User: The target is a DUF3168 domain-containing protein from Mesorhizobium: MSAVSLTVNALLEDAGIGALVARRVVPYPIPLKMSLPAIAVAMNAEAETYLLAGASQYPETSVQIHCIATKAGEATDLGEAVKVALRDLHYTTGGADALFSKEPLDFTDFADDLSTHRRVMSFAVRWR
The starting nanobody is: EVQLVESGGGLVQAGGSLRLSCVASGIILDDDAVAWYRQPPGNERDWVATIVDPNTVYADSVKGRFTVSRDNAKNTLYLQMNSLEPEDTATYYCWDFDRMIWGQGTLVTVSS

Structure prediction before any mutation:
Amino acid sequence: MSAVSLTVNALLEDAGIGALVARRVVPYPIPLKMSLPAIAVAMNAEAETYLLAGASQYPETSVQIHCIATKAGEATDLGEAVKVALRDLHYTTGGADALFSKEPLDFTDFADDLSTHRRVMSFAVRWR
Amino acid sequence: EVQLVESGGGLVQAGGSLRLSCVASGIILDDDAVAWYRQPPGNERDWVATIVDPNTVYADSVKGRFTVSRDNAKNTLYLQMNSLEPEDTATYYCWDFDRMIWGQGTLVTVSS
Repeated sequence: MSAVSLTVNALLEDAGIGALVARRVVPYPIPLKMSLPAIAVAMNAEAETYLLAGASQYPETSVQIHCIATKAGEATDLGEAVKVALRDLHYTTGGADALFSKEPLDFTDFADDLSTHRRVMSFAVRWR
Repeated sequence: EVQLVESGGGLVQAGGSLRLSCVASGIILDDDAVAWYRQPPGNERDWVATIVDPNTVYADSVKGRFTVSRDNAKNTLYLQMNSLEPEDTATYYCWDFDRMIWGQGTLVTVSS
């Protein structure tokens, strides 16, 4: 189970996220014709944490959560809902066991024509 | 040598059904996030469905008509397409998000 898959499933199961985007949570890239607001999940480069006395049994990588909307306030609000859903989350599904923690990356961006706005945040995911 | 190979496309009458296959080689799909996309003639690729086991998410235009399933023993994902309409005419592709690879596509033509 990949970090992206775990993150998409965790968000799809969260009621607060569902209230805002229904089931519009997908791996990046966001489809061109998908209705907004929506969430896209991207994987950053994989990083492993090694301990000399014993290797961690939980691979660790980071995911970027792209909260995309037609209004800046919606993108910001969706980002707050994502923080509530994922920060310090212990997520178990299909035999996988994952721990989420918020990373410092958190910014907003917009398309050149101001038609779309996004909030991008990063989370570390450790899973087995 | 890592490949996704789609098959099962063809000509079908409106209202008919087809089942597409996406067979992986060189990788195991069990844990990968996979999507079906389609590209109508002369248009951009449109998203159809995303499979992130145990969840599947469908585009509104296909919800209720298309169903994704998996056979892990055959390393294969399926797209069952029912109640086909001429607007479903497209080349259908599978995409593996973890490996960042496309299949070659299989053409579906729906006649009126």
Where do they meet?

Expert: Every structure and binding outcome here comes from computation rather than experiment. Numbering is sequential along each chain, not by an antibody scheme.

The binder's CDR2 lies against the target's helical residues Ser5, Val8, Asn9 and Leu12, and reaches Arg23 and Pro27. CDR1 meets target Met1, and CDR3 meets Ser2 and Pro27. In the framework, Trp47 rests against target Val26, Pro31 and Met34, and Asp46 forms a salt bridge with Lys33.

User: Does the Pro54Leu, Phe97Tyr variant retain, exceed or fall short of the starting binding?

Expert: It is predicted to retain it, so the start remains the running best. In CDR3, Tyr97 covers target Pro27 as phenylalanine did. In CDR2, Pro54 only grazed the target, and Leu54 finds no steady partner. Nearby contacts with target Asn9 and Pro27 disappear without evident cost.

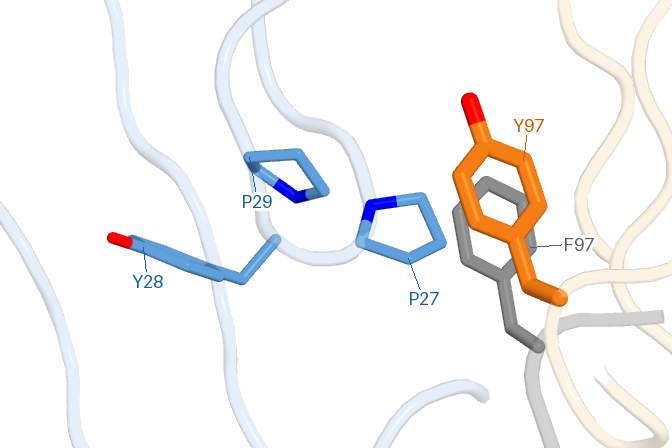
Phe97Tyr beside target Pro27 and Tyr28, with the old side chain gray, the new one orange and target residues blue. Throughout, dashed lines are the polar contacts of just the one model drawn; a bond that most other predictions lack is treated as absent in the text.

User: If the binder carried Asp32Asn and Asn55Arg, would binding get stronger?

Expert: No, it is expected to weaken, with no reliable placement on the target. CDR1's Asp32 had no steady contact, whereas CDR2's Asn55 hydrogen-bonded to target Asn9 and touched Leu12. Arginine may be too bulky beside that helix.

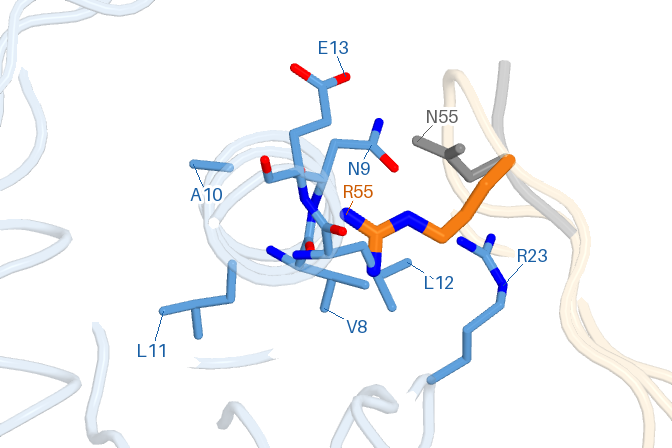
Asn55Arg, overlaid on the earlier pose, near target Asn9 and Leu12.

User: Predict the consequence of Asp31Lys and Val52Met for target engagement.

Expert: Probably weaker engagement, and the pose becomes uncertain. CDR1's Asp31 touched target Met1, while CDR2's Val52 nestled among Ser5, Val8, Asn9 and Pro27. Methionine may overfill that space, though the charge reversal could also matter.

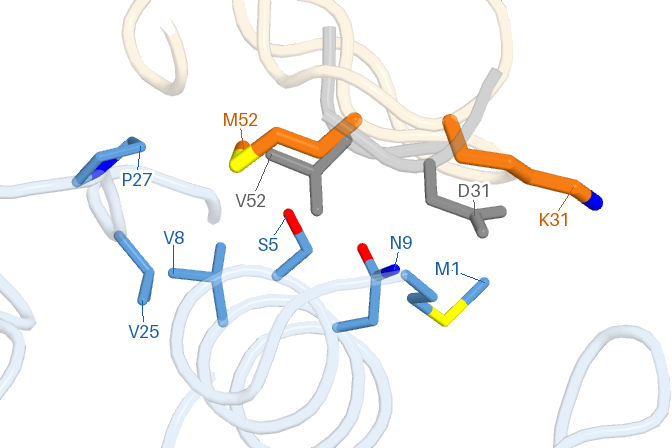
Val52Met and Asp31Lys with target Met1, Ser5, Val8 and Pro27.

User: Does the Thr50Leu, Val52Leu variant hold on as well as before?

Expert: No, it is predicted to hold on less well, without a dependable pose. Both original CDR2 residues leaned on target Pro27, and two larger leucines plausibly crowd it.

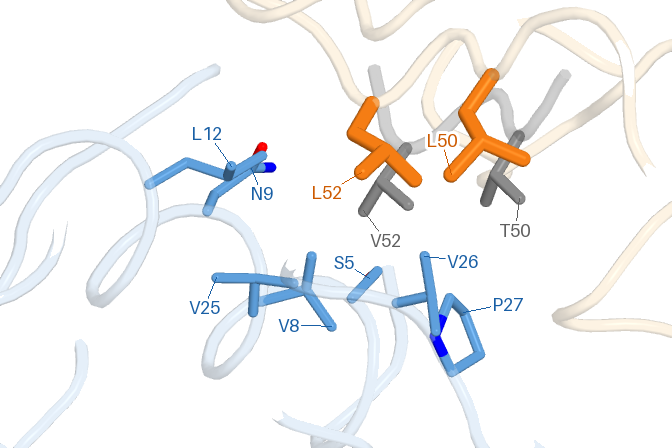
Val52Leu and Thr50Leu with target Val8, Val26 and Pro27.

User: How does Ala33Val with Phe97Tyr compare with the running best?

Expert: It about matches its modelled binding and is not kept. CDR1's Val33 presses against target Ser5, which alanine only brushed, and Tyr97 adds target Val4 to its Pro27 contact. The extra packing brings no clear benefit.

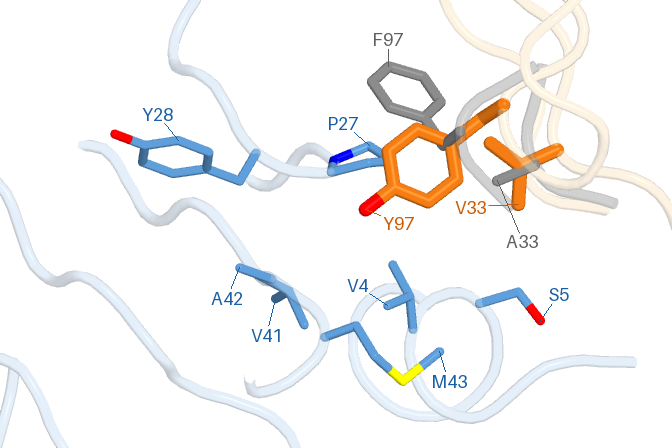
Phe97Tyr and Ala33Val with target Val4, Ser5 and Pro27.

User: Would Asn55His and Thr56Glu strengthen binding?

Expert: No, predicted binding weakens and the placement is unreliable. In CDR2, Asn55 hydrogen-bonded to target Asn9, and Thr56 made a backbone hydrogen bond to Arg23. Glutamate might seem suited to that arginine, but either it or the histidine ring may disturb the loop's fit.

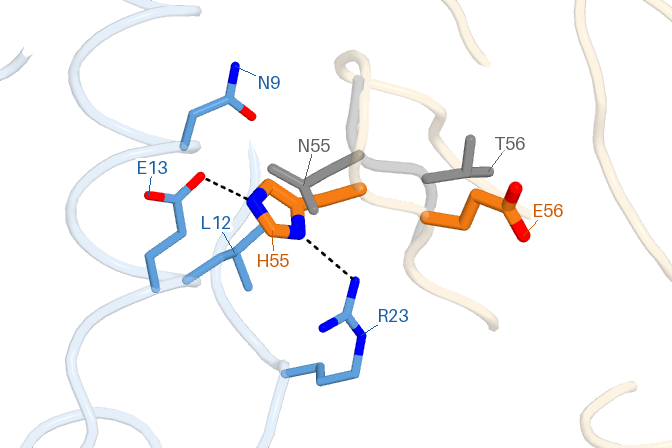
Asn55His and Thr56Glu with target Asn9, Leu12 and Arg23.

User: What do Asn55Ala and Phe97Tyr do to engagement?

Expert: Predicted engagement is far stronger, and this variant becomes the running best. Ala55 trades asparagine's hydrogen bond to target Asn9 and contact with Leu12 for a backbone hydrogen bond to Asn9. Tyr97 stays on target Pro27. Binder Val52 stops packing against Asn9, and Asp98 loses its hydrogen bond to target Ser2.

A small side chain may let CDR2 settle better against the helix. Phe97Tyr appeared in two neutral variants, which points toward alanine, although neither substitution is tested alone.

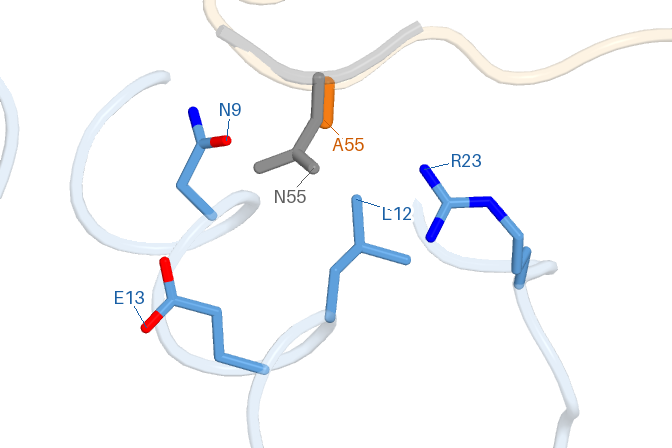
Asn55Ala beside target Asn9, Leu12 and Arg23.

User: With Asp31Gln and Tyr97Arg, does the binder hold on as well?

Expert: No, its computed hold is weaker. Gln31 loses aspartate's packing on target Met1 and its hydrogen bond to that residue's backbone, although binder Asp32 gains one to target Ser2. Arg97 still reaches target Pro27, but a flexible, charged chain may suit proline less than an aromatic face does.

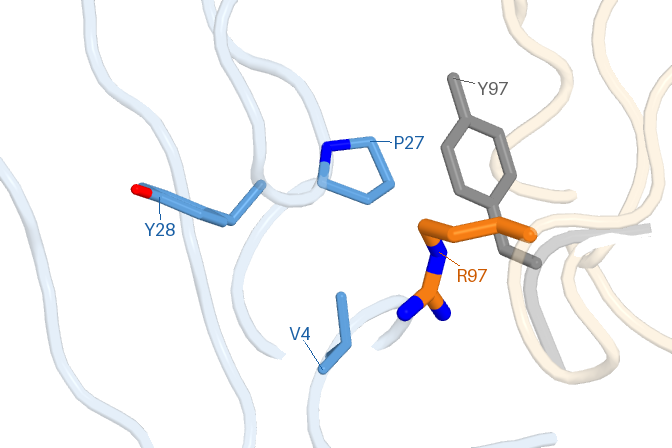
Tyr97Arg beside target Val4, Pro27 and Tyr28.

User: Does Ala55Leu with Thr56Ile match, exceed or fall short of the running best?

Expert: It falls far short in the prediction, with no trustworthy pose. These positions made backbone hydrogen bonds to target Asn9 and Arg23, and larger hydrophobic side chains may push the loop out of reach.

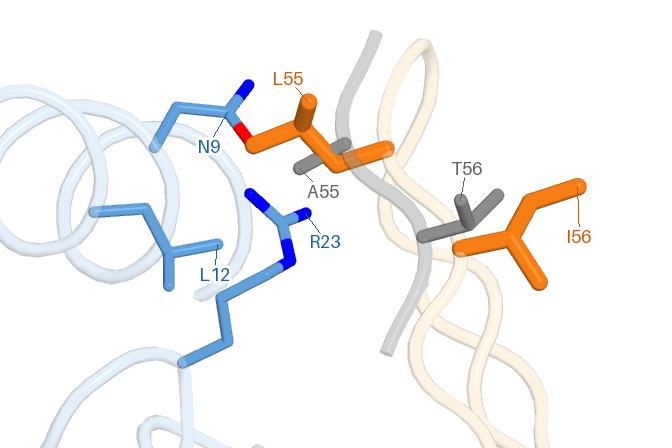
Ala55Leu and Thr56Ile with target Asn9, Leu12 and Arg23.

User: If the binder carried Asp53Ile and Tyr97Met, would it bind more strongly?

Expert: No, modelled binding weakens. CDR2's Ile53 keeps the backbone hydrogen bond to target Asn9, Met97 stays on Pro27, and binder Trp95 gains contact with target Pro29. The contacts do not explain the decline, though losing the aromatic ring could contribute.

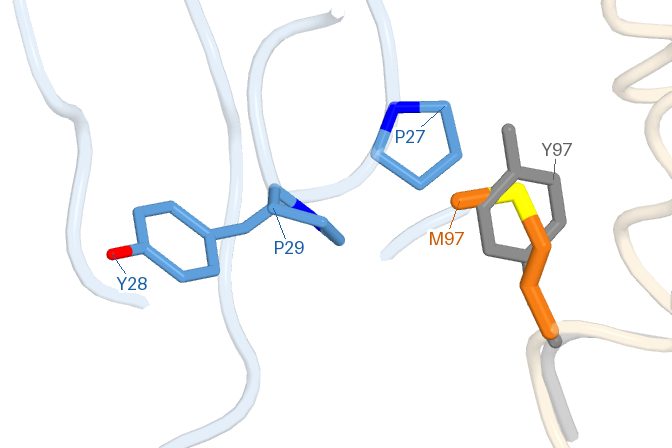
Tyr97Met beside target Pro27, Tyr28 and Pro29.

User: Predict the effect of Val52Ser and Ala55Gln.

Expert: Probably much weaker engagement, with no settled placement. Small, polar serine is a poor replacement for valine against target Val8 and Pro27, while glutamine restores bulk where Ala55 bonded to target Asn9. Either could be responsible.

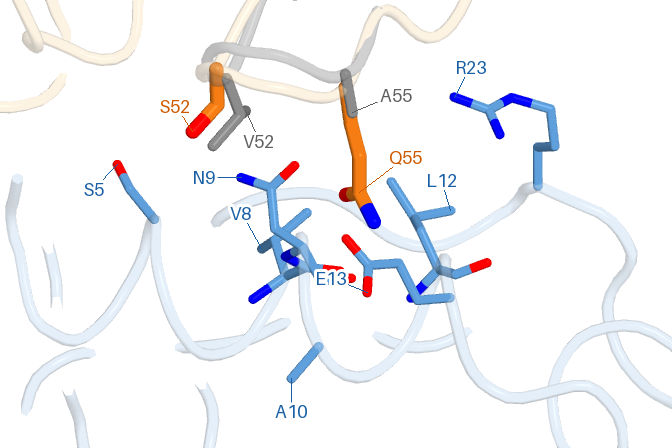
Val52Ser and Ala55Gln, overlaid on the earlier pose, near target Val8, Asn9 and Leu12.

User: Does the Ala55Ile, Tyr97Leu variant keep its hold?

Expert: No, it is expected to hold on far less well, and its pose is uncertain. Branched isoleucine may obstruct the backbone's approach to target Asn9, and leucine removes the ring that covered target Pro27.

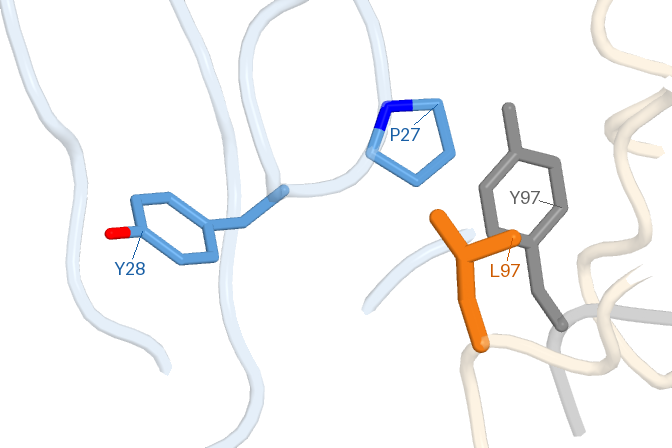
Tyr97Leu beside target Pro27 and Tyr28.

User: Where does Asp53Asn with Val57Thr stand against the running best?

Expert: Its predicted binding falls far short, without a reliable pose. In the running best, Asp53 makes a backbone hydrogen bond to target Asn9, and CDR2's Val57 rests on target Val26. Both substitutions roughly preserve shape, so the lost charge or a hydroxyl at a hydrophobic contact may be the cause.

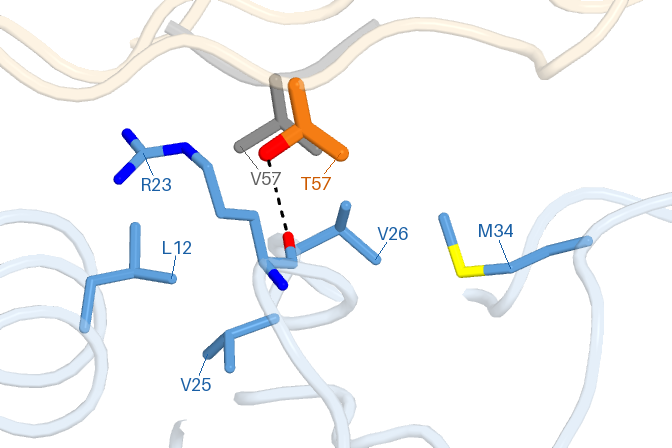
Val57Thr beside target Leu12, Arg23 and Val26.

User: Would Ala33Asp and Asp53Gly make binding stronger?

Expert: Yes, it is predicted to strengthen, making this the running best. Asp33 hydrogen-bonds to target Ser5, which alanine scarcely reached, and a carboxylate suits serine's hydroxyl. Gly53 gives up the backbone bond to target Asn9. Binder Pro54 now rests on target Met1, while Asp31 loses its hydrogen bond there. The new bond, glycine's flexibility or both may explain the gain.

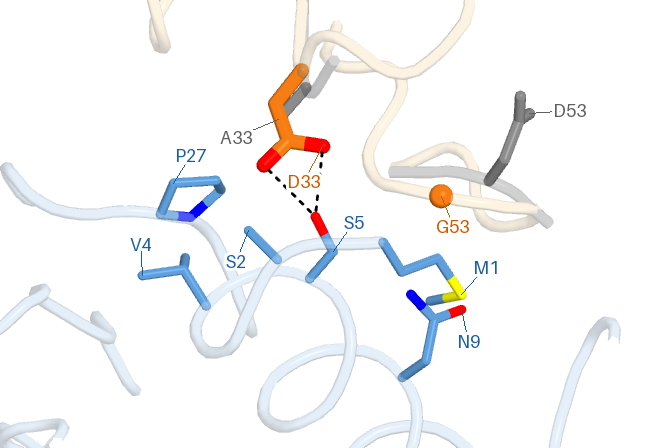
Ala33Asp and Asp53Gly with target Met1, Ser5 and Asn9.

User: What follows for engagement from Val52Lys and Ala55Gln?

Expert: Probably a large loss, with no dependable placement. Lysine brings length and charge where valine fitted against target Val8 and Pro27. Ala55 only skims target Asn9, Leu12 and Arg23 in the running best, but glutamine may still be too large there.

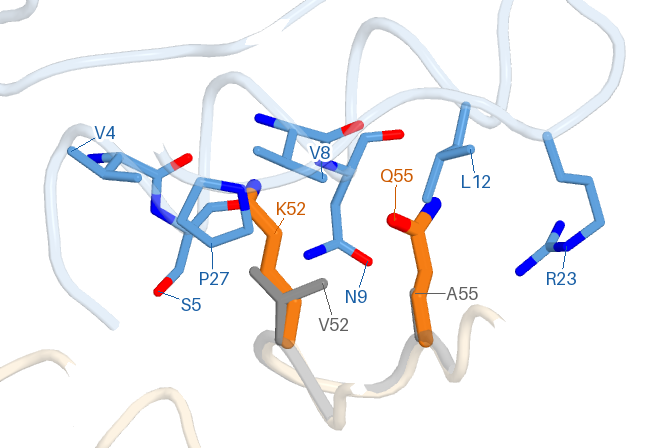
Val52Lys and Ala55Gln, overlaid on the earlier pose, near target Val8, Asn9 and Pro27.

User: Does the Val52Pro, Gly53Asp variant hold on as well as before?

Expert: No, its modelled hold is far weaker and its pose unresolved. Proline restricts the backbone and lacks an amide hydrogen, which may break Val52's backbone bond to target Asn9. Aspartate, replacing a glycine that hardly met the target, was tolerated in earlier designs, so proline is the likelier cause.

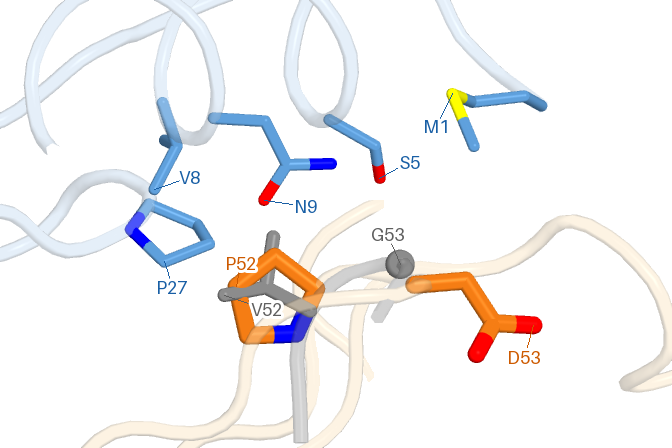
Val52Pro and Gly53Asp with target Ser5, Val8 and Asn9.

User: Which design is best overall?

Expert: The one carrying Ala33Asp, Asp53Gly, Asn55Ala and Phe97Tyr, predicted to bind far better than the start, with a confidently modelled interface: EVQLVESGGGLVQAGGSLRLSCVASGIILDDDDVAWYRQPPGNERDWVATIVGPATVYADSVKGRFTVSRDNAKNTLYLQMNSLEPEDTATYYCWDYDRMIWGQGTLVTVSS

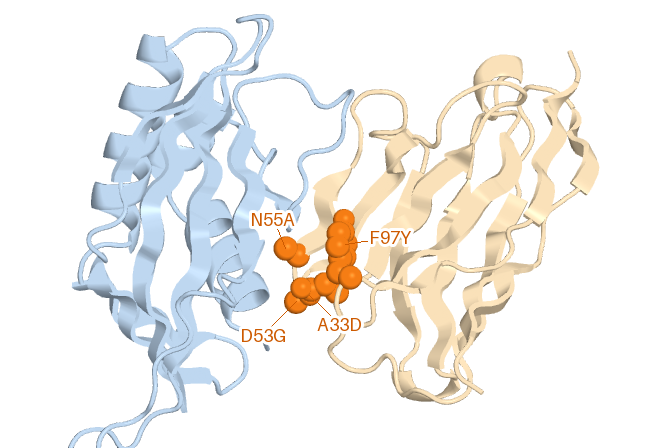
The final complex, with the target pale blue, the binder pale orange and substituted side chains as orange spheres.

User: What does this target want from a binder?

Expert: The predictions favor a compact CDR2: Val52 against target Ser5, Val8 and Pro27, Pro54 against Met1 and Asn9, and small residues at 53 and 55. Backbone hydrogen bonds link binder Val52 and Thr56 to target Asn9 and Arg23. They also favor an aromatic residue at 97 over target Pro27, and Asp33 facing target Ser5. Framework Trp47 and Asp46 supply hydrophobic packing and a salt bridge, though neither is varied.

Because substitutions come in pairs, individual preferences remain inferences. The predictions argue against replacing Val52, adding bulk at 55 or 56, making 57 polar, or removing the ring at 97.